# Side-chain choices in a minibinder for PemK

The target was the growth inhibitor PemK from Actinomycetota, and the binder was a 70-residue helical miniprotein. All structures and binding outcomes were computed, not measured.

Target sequence: MRGDVYQLRAPRDARGHEQQGRRFAVVVQADDFDMLSTWMVAPTSTSARPATFRPVIERDGTATRVLVEQTSAVDPTRLGEQVGRLSFEEQRAIDAALRLLLAL

Starting binder: STRAGLAAFLTLGIVMGKLYFSRSVSDGERRRYRRQVRDARRILRRNPEVPPETREVSEELIRDIERRLQ

This is the structural model for those sequences.
Amino acid sequence: MRGDVYQLRAPRDARGHEQQGRRFAVVVQADDFDMLSTWMVAPTSTSARPATFRPVIERDGTATRVLVEQTSAVDPTRLGEQVGRLSFEEQRAIDAALRLLLAL
Amino acid sequence: STRAGLAAFLTLGIVMGKLYFSRSVSDGERRRYRRQVRDARRILRRNPEVPPETREVSEELIRDIERRLQ
């Protein structure tokens, strides 16, 4: 569902870049597409450069940025536990970021 | 043109997103991503009117992508 926040699954062979702890993703597609075999998701980062298309959200009491420009199509089986959902205001900020990036 | 620069920026975002969600990156994928970064750099240099925020984030993306591809 759009605005749902997932933790990514840890890699099974803890080798290379996939060993990092909690990595998160936000679902950004319309809900009508939730049954599809791939979902559009955007990652979050606490260290990324601020930008108007990178809205700030709250995760586990910590502010983080949703990197809307890095939205990717992923297999939902790559997503781990759902750990939250964006507030209405945070979802509106994602909407504004998408419009800005797509020049709508 | 601003449109060309925005397209280069969006390409960089797409590449970084793919890298962020990937478990591993093949040698063929590494070569493809390096080409996409090179092309995006060239387009951004040729289009100085790209908004400063977009340019700054594009430079961050290029650094992050190249770090991932080492």
């Amino acid at each position: 569902m759009r605005g749902d926040v997932y933790q990514l699954r840890a890699p099974r062979d803890a080798r290379g870049h996939e060993q990092q702890g909690r990595r998160f993703a936000v679902v950004v597609q319309a809900d009508d597409f939730d049954m599809l075999s791939t979902w559009m998701v955007a990652p979050t980062s606490t260290s990324a450069r601020p930008a108007t298309f990178r809205p700030v959200i709250e995760r586990d009491g910590t502010a983080t940025r949703v990197l809307v420009e890095q939205t990717s199509a992923v297999d939902p089986t790559r997503l781990g536990e759902q750990v939250g959902r964006l507030s209405f205001e945070e979802q509106r900020a994602i909407d504004a970021a998408l419009r800005l990036l797509l020049a709508l | 043109s601003t449109r060309a620069g925005l397209a280069a920026f969006l390409t960089l975002g797409i590449v970084m997103g793919k890298l962020y969600f990937s478990r591993s990156v093949s040698d063929g994928e590494r070569r493809r991503y390096r080409r996409q970064v090179r092309d995006a750099r060239r387009i951004l240099r040729r289009n100085p009117e790209v908004p400063p925020e977009t340019r700054e984030v594009s430079e961050e993306l290029i650094r992050d992508i190249e770090r991932r591809l080492q």

The binder rested on PemK through helices 1 and 3. On helix 1, F21 sat among target L8, A25, V41, P43, S72 and V74, a largely nonpolar pocket formed by strands. Binder Y20 lay alongside, while F9 met target F53, E69 and L101. Helix 3 followed the target loop from R49 to R54.

Each trial was compared with its parent, the best design up to that point.

## 1. S22A and R23D

Were the binder to take on S22A and R23D, the predicted result would be improved binding. Binder R23, in a loop, had placed its positive charge near target R12. Aspartate instead formed a salt bridge with R12 and a hydrogen bond to its backbone, while position 22 still only grazed target R78. Charge reversal seemed the likelier cause, although it was not tested alone. Both mutations were carried forward.

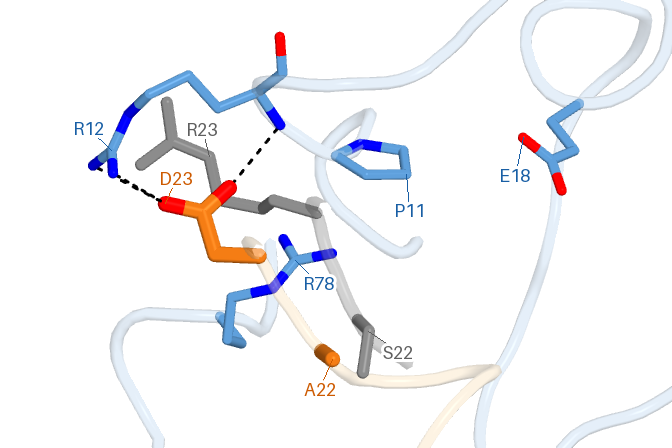
S22A and R23D near target R12 and R78, with old side chains gray, new ones orange and target residues blue. The close-ups each come from a single predicted structure, whose polar contacts are dashed; the text counts only contacts that most of the models share.

## 2. E60Q

For E60Q, the predicted outcome was a loss of affinity. On helix 3, E60 had paired with target R54 and hydrogen-bonded to the backbone of target R49. Glutamine, similar in size but neutral, held no lasting contact, suggesting that the charge mattered. The parent was retained.

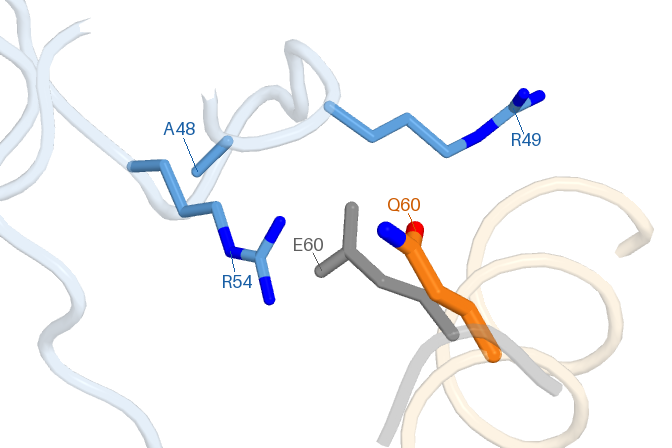
E60Q beside target R49 and R54.

## 3. Y20F

The Y20F variant's computed affinity probably stayed level with the parent's. Both rings lay against target L8, R23 and P43, so the hydroxyl appeared to add little in this design. Tyrosine was kept.

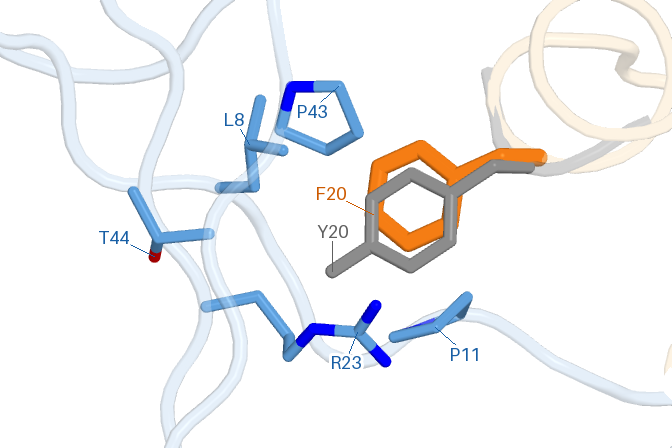
Y20F among target L8, R23 and P43.

## 4. L6Q and F21L

The modeled complex suggested that L6Q with F21L loosened binding. Binder Q6 gained a hydrogen bond to the backbone of target L101, but L21 no longer reached target A25. Leucine may have filled the pocket less completely, though the two effects could not be separated. Neither mutation was kept.

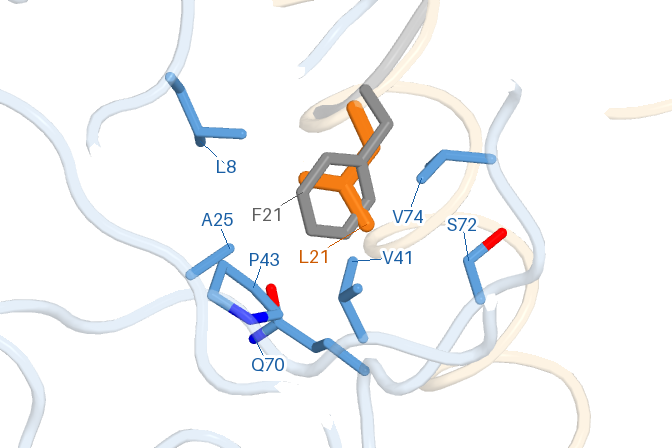
F21L among target L8, A25, V41 and V74.

## 5. L10F and A22F

With L10F and A22F, the binder would be expected to bind less well. Position 10 on helix 1 still leaned on target L101, and loop position 22 exchanged a glancing contact with target R78 for one with A73. These contacts did not explain the loss. The parent stood.

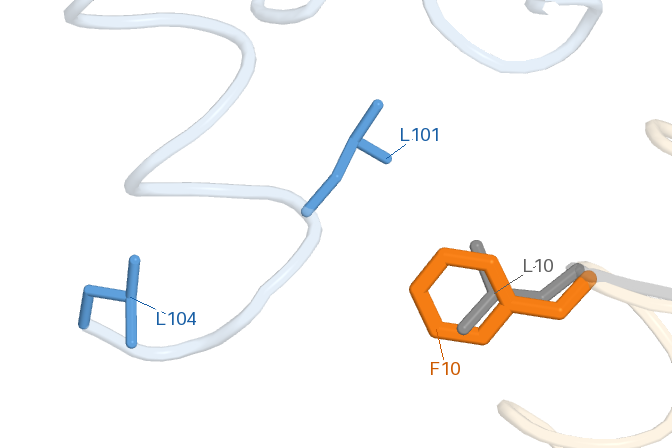
L10F near target L101 and L104.

## 6. G17A

For G17A, the prediction was a large loss of affinity. Glycine on helix 1 had just brushed target Q70 and S72. Alanine pressed against Q70, and binder L61 lost its contact with that residue. Having no side chain here may have let the helix seat properly. Glycine stayed.

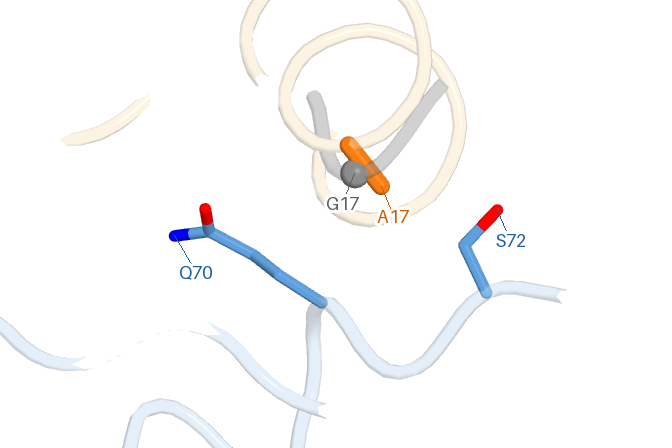
G17A facing target Q70 and S72.

## 7. G13T

The G13T variant's modeled affinity probably sank below the parent's. One helical turn from G17, binder G13 had skimmed target E69 and Q70. Threonine contacted E69 and hydrogen-bonded to its backbone, but perhaps cost more in crowding or helix strain than it gained. It was dropped.

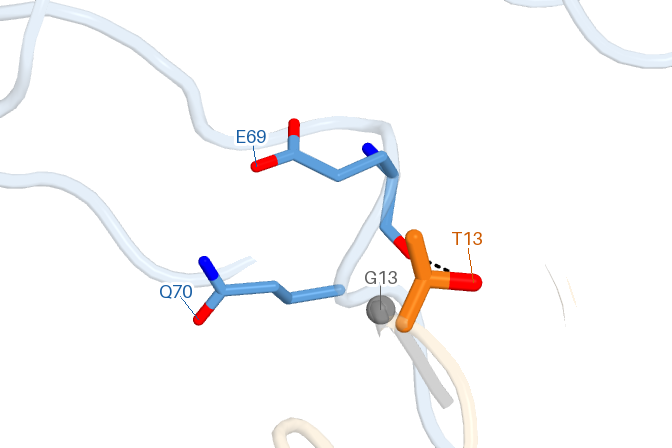
G13T facing target E69 and Q70.

## 8. G13E and D23R

Modeling suggested that G13E with D23R greatly loosened binding. The variant could not be placed reliably on PemK and was set aside. Judging from the parent, E13 would crowd the like-charged target E69, and binder R23 would replace the salt bridge to target R12 with repulsion.

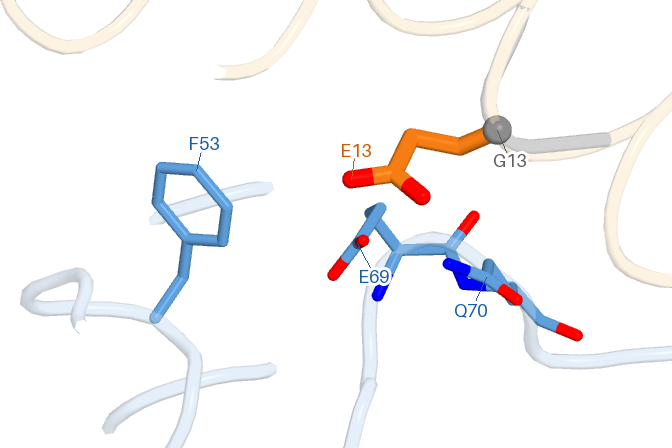
G13E overlaid on the parent's pose, near target F53, E69 and Q70.

## 9. M16A

Were the binder to adopt M16A, binding would be predicted to improve. Alanine preserved this helix 1 position's contact with target Q70. Nearby, binder Y20 gained a hydrogen bond to the backbone of target F24, and binder F21 reached target A42. Trimming the long methionine may have let the helix settle against the strands. This variant became the parent.

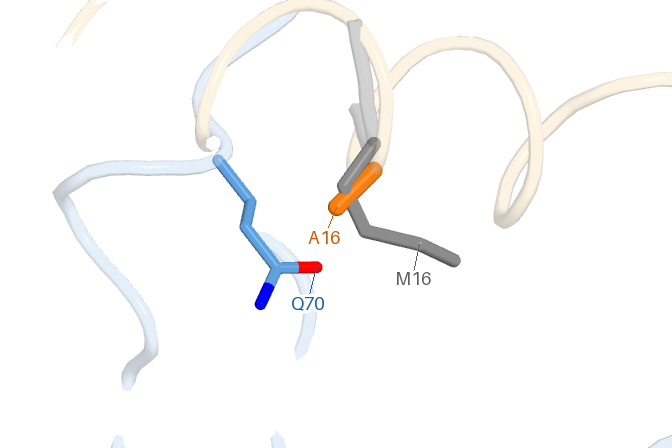
M16A beside target Q70.

## 10. Y20R and R46E

For Y20R with R46E, the computed outcome was lower affinity. Binder R20 hydrogen-bonded to target Q70, but gave up tyrosine's contacts with target L8 and F24 and brought positive charge near target R23. Position 46 on helix 2 made no stable contact either way, leaving Y20R the likelier, though unproven, cause. Both were dropped.

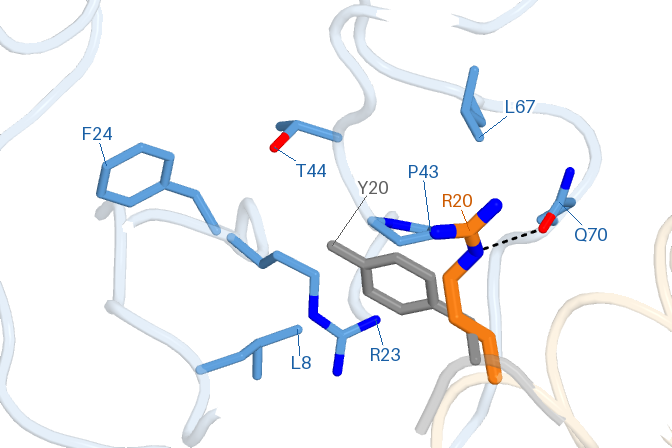
Y20R among target L8, R23, F24 and Q70.

## 11. G17H and V57I

With G17H and V57I, predicted affinity probably fell below the parent's. Binder H17 hydrogen-bonded to the target backbone at Q70, S72 and A73, and I57 on helix 3 extended its contacts from target F53 to A51 and R54. However, binder F21 lost target A42 and S72, so the new contacts may have disturbed the pocket fit. The loss was milder than with G17A, arguing against a simple size rule. The parent remained.

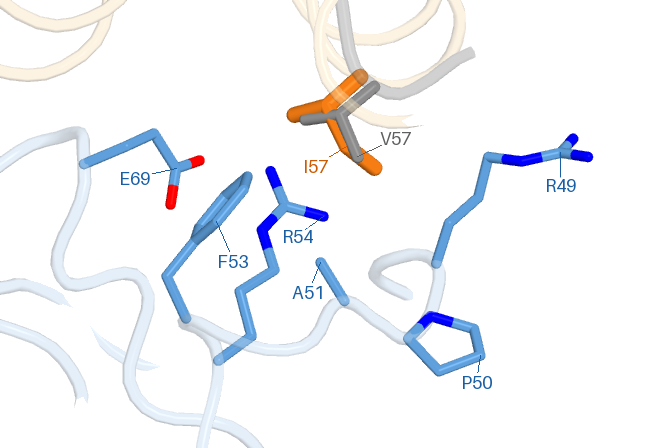
V57I near target A51, F53 and R54.

## 12. F21G and A22D

The model suggested that F21G with A22D weakened binding sharply. No trustworthy bound arrangement emerged, and the pair was discarded. Glycine removed the ring that had filled the pocket, a plausible cause, although D22 may have contributed.

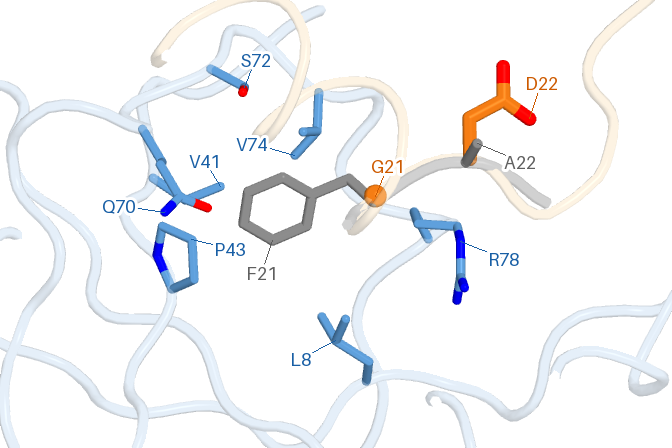
F21G and A22D overlaid on the parent's pose, near target L8, V41, V74 and R78.

## 13. I14S and T54I

Given I14S and T54I, the binder would be expected to bind better. On helix 3, T54 had lacked a persistent contact, whereas isoleucine laid its nonpolar surface against target F53. Binder L6 and F9 also reached target L104, while position 14 still only grazed target E69. Added hydrophobic contact could explain the gain, though neither mutation was isolated. Both entered the parent.

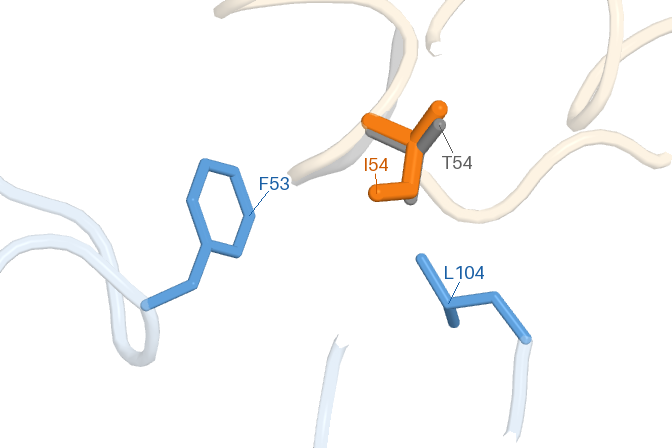
T54I near target F53 and L104.

## 14. F9E

For F9E, the predicted outcome was a steep drop in affinity. The ring on helix 1 had touched target F53, E69, L101 and L104. Glutamate lost both leucines and put negative charge beside E69, and binder I54 parted from target F53. Repulsion and a broken hydrophobic cluster probably both contributed. F9 was retained.

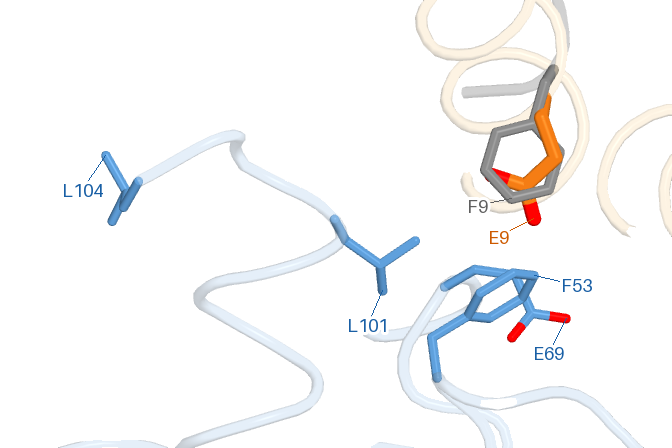
F9E among target F53, E69, L101 and L104.

## 15. E53L

The E53L variant's computed affinity probably dropped below the parent's. On helix 3, leucine still touched target A51 and F53, but could not replace glutamate's hydrogen bonds to the side chain and backbone of target T52. This loop apparently preferred a polar partner here, and E53 stayed.

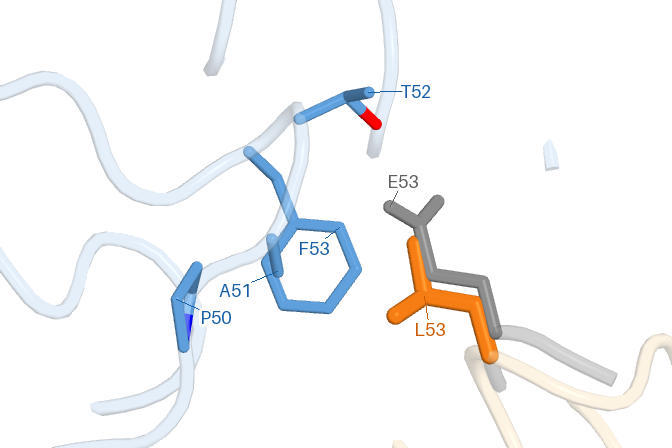
E53L beside target A51, T52 and F53.

## 16. Y20R and F21E

The modeled complex suggested that Y20R with F21E made binding much looser. Binder R20 again lost target L8, and E21 retained only target V74 from the pocket. Charged side chains seemed poorly suited to this mostly nonpolar surface. Neither was kept.

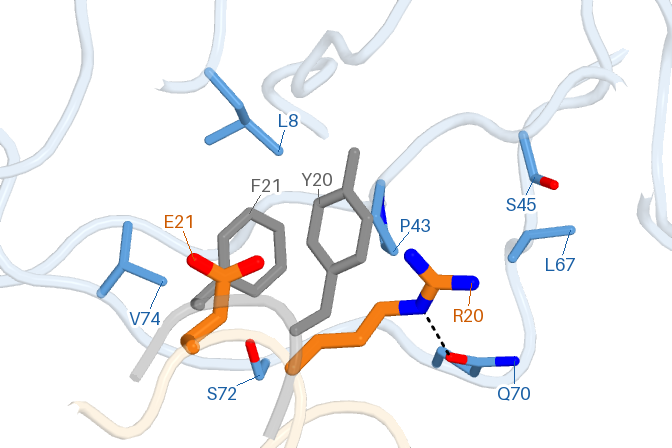
Y20R and F21E near target L8, P43, Q70 and V74.

## 17. F21Y and S24N

Were the binder to carry F21Y and S24N, a large loss of binding would be predicted. Binder Y21 lost target A42, P43 and S72, and loop position 24 lost its faint contact with target R12 and D13. The pocket may have accommodated a hydroxyl poorly, though S24N could share responsibility. The parent was unchanged.

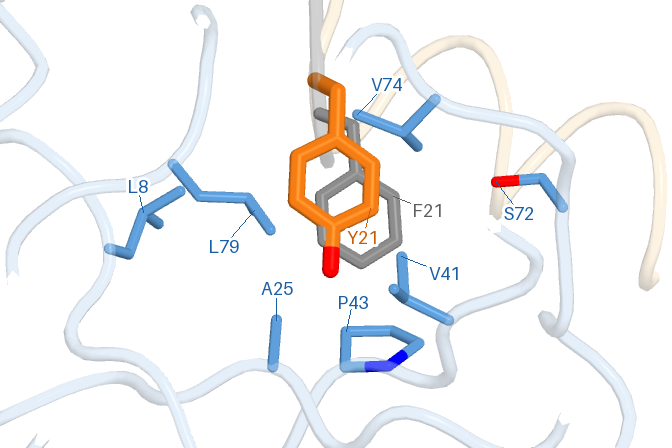
F21Y among target L8, A25, V41, P43 and V74.

## The resulting design and what PemK favors

The best design came from trial 13 and carried I14S, M16A, S22A, R23D and T54I. Its interface was modeled with confidence, and its predicted binding was far better than the start's.

Final binder: STRAGLAAFLTLGSVAGKLYFADSVSDGERRRYRRQVRDARRILRRNPEVPPEIREVSEELIRDIERRLQ

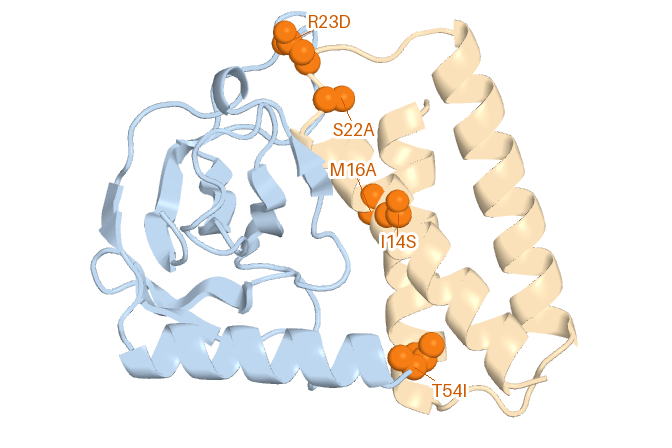
The final complex, with PemK pale blue, the binder pale orange and side chains that differ from the start as orange spheres.

On binder helix 1, the predictions favored phenylalanine at 21 for the strand pocket, tyrosine or phenylalanine at 20, and phenylalanine at 9, which joined binder I54 against target F53. Between these anchors they favored small residues facing target E69 and Q70: glycine at 13 and 17, and alanine at 16.

Around this core, they favored acidic binder residues: D23 for target R12, E60 for target R54, and E53 for hydrogen bonds to target T52. They argued against charge at the aromatic anchors, a smaller or more polar residue at 21, like charges facing target R12, R23 or E69, and side chains at the two glycines, even ones that added hydrogen bonds.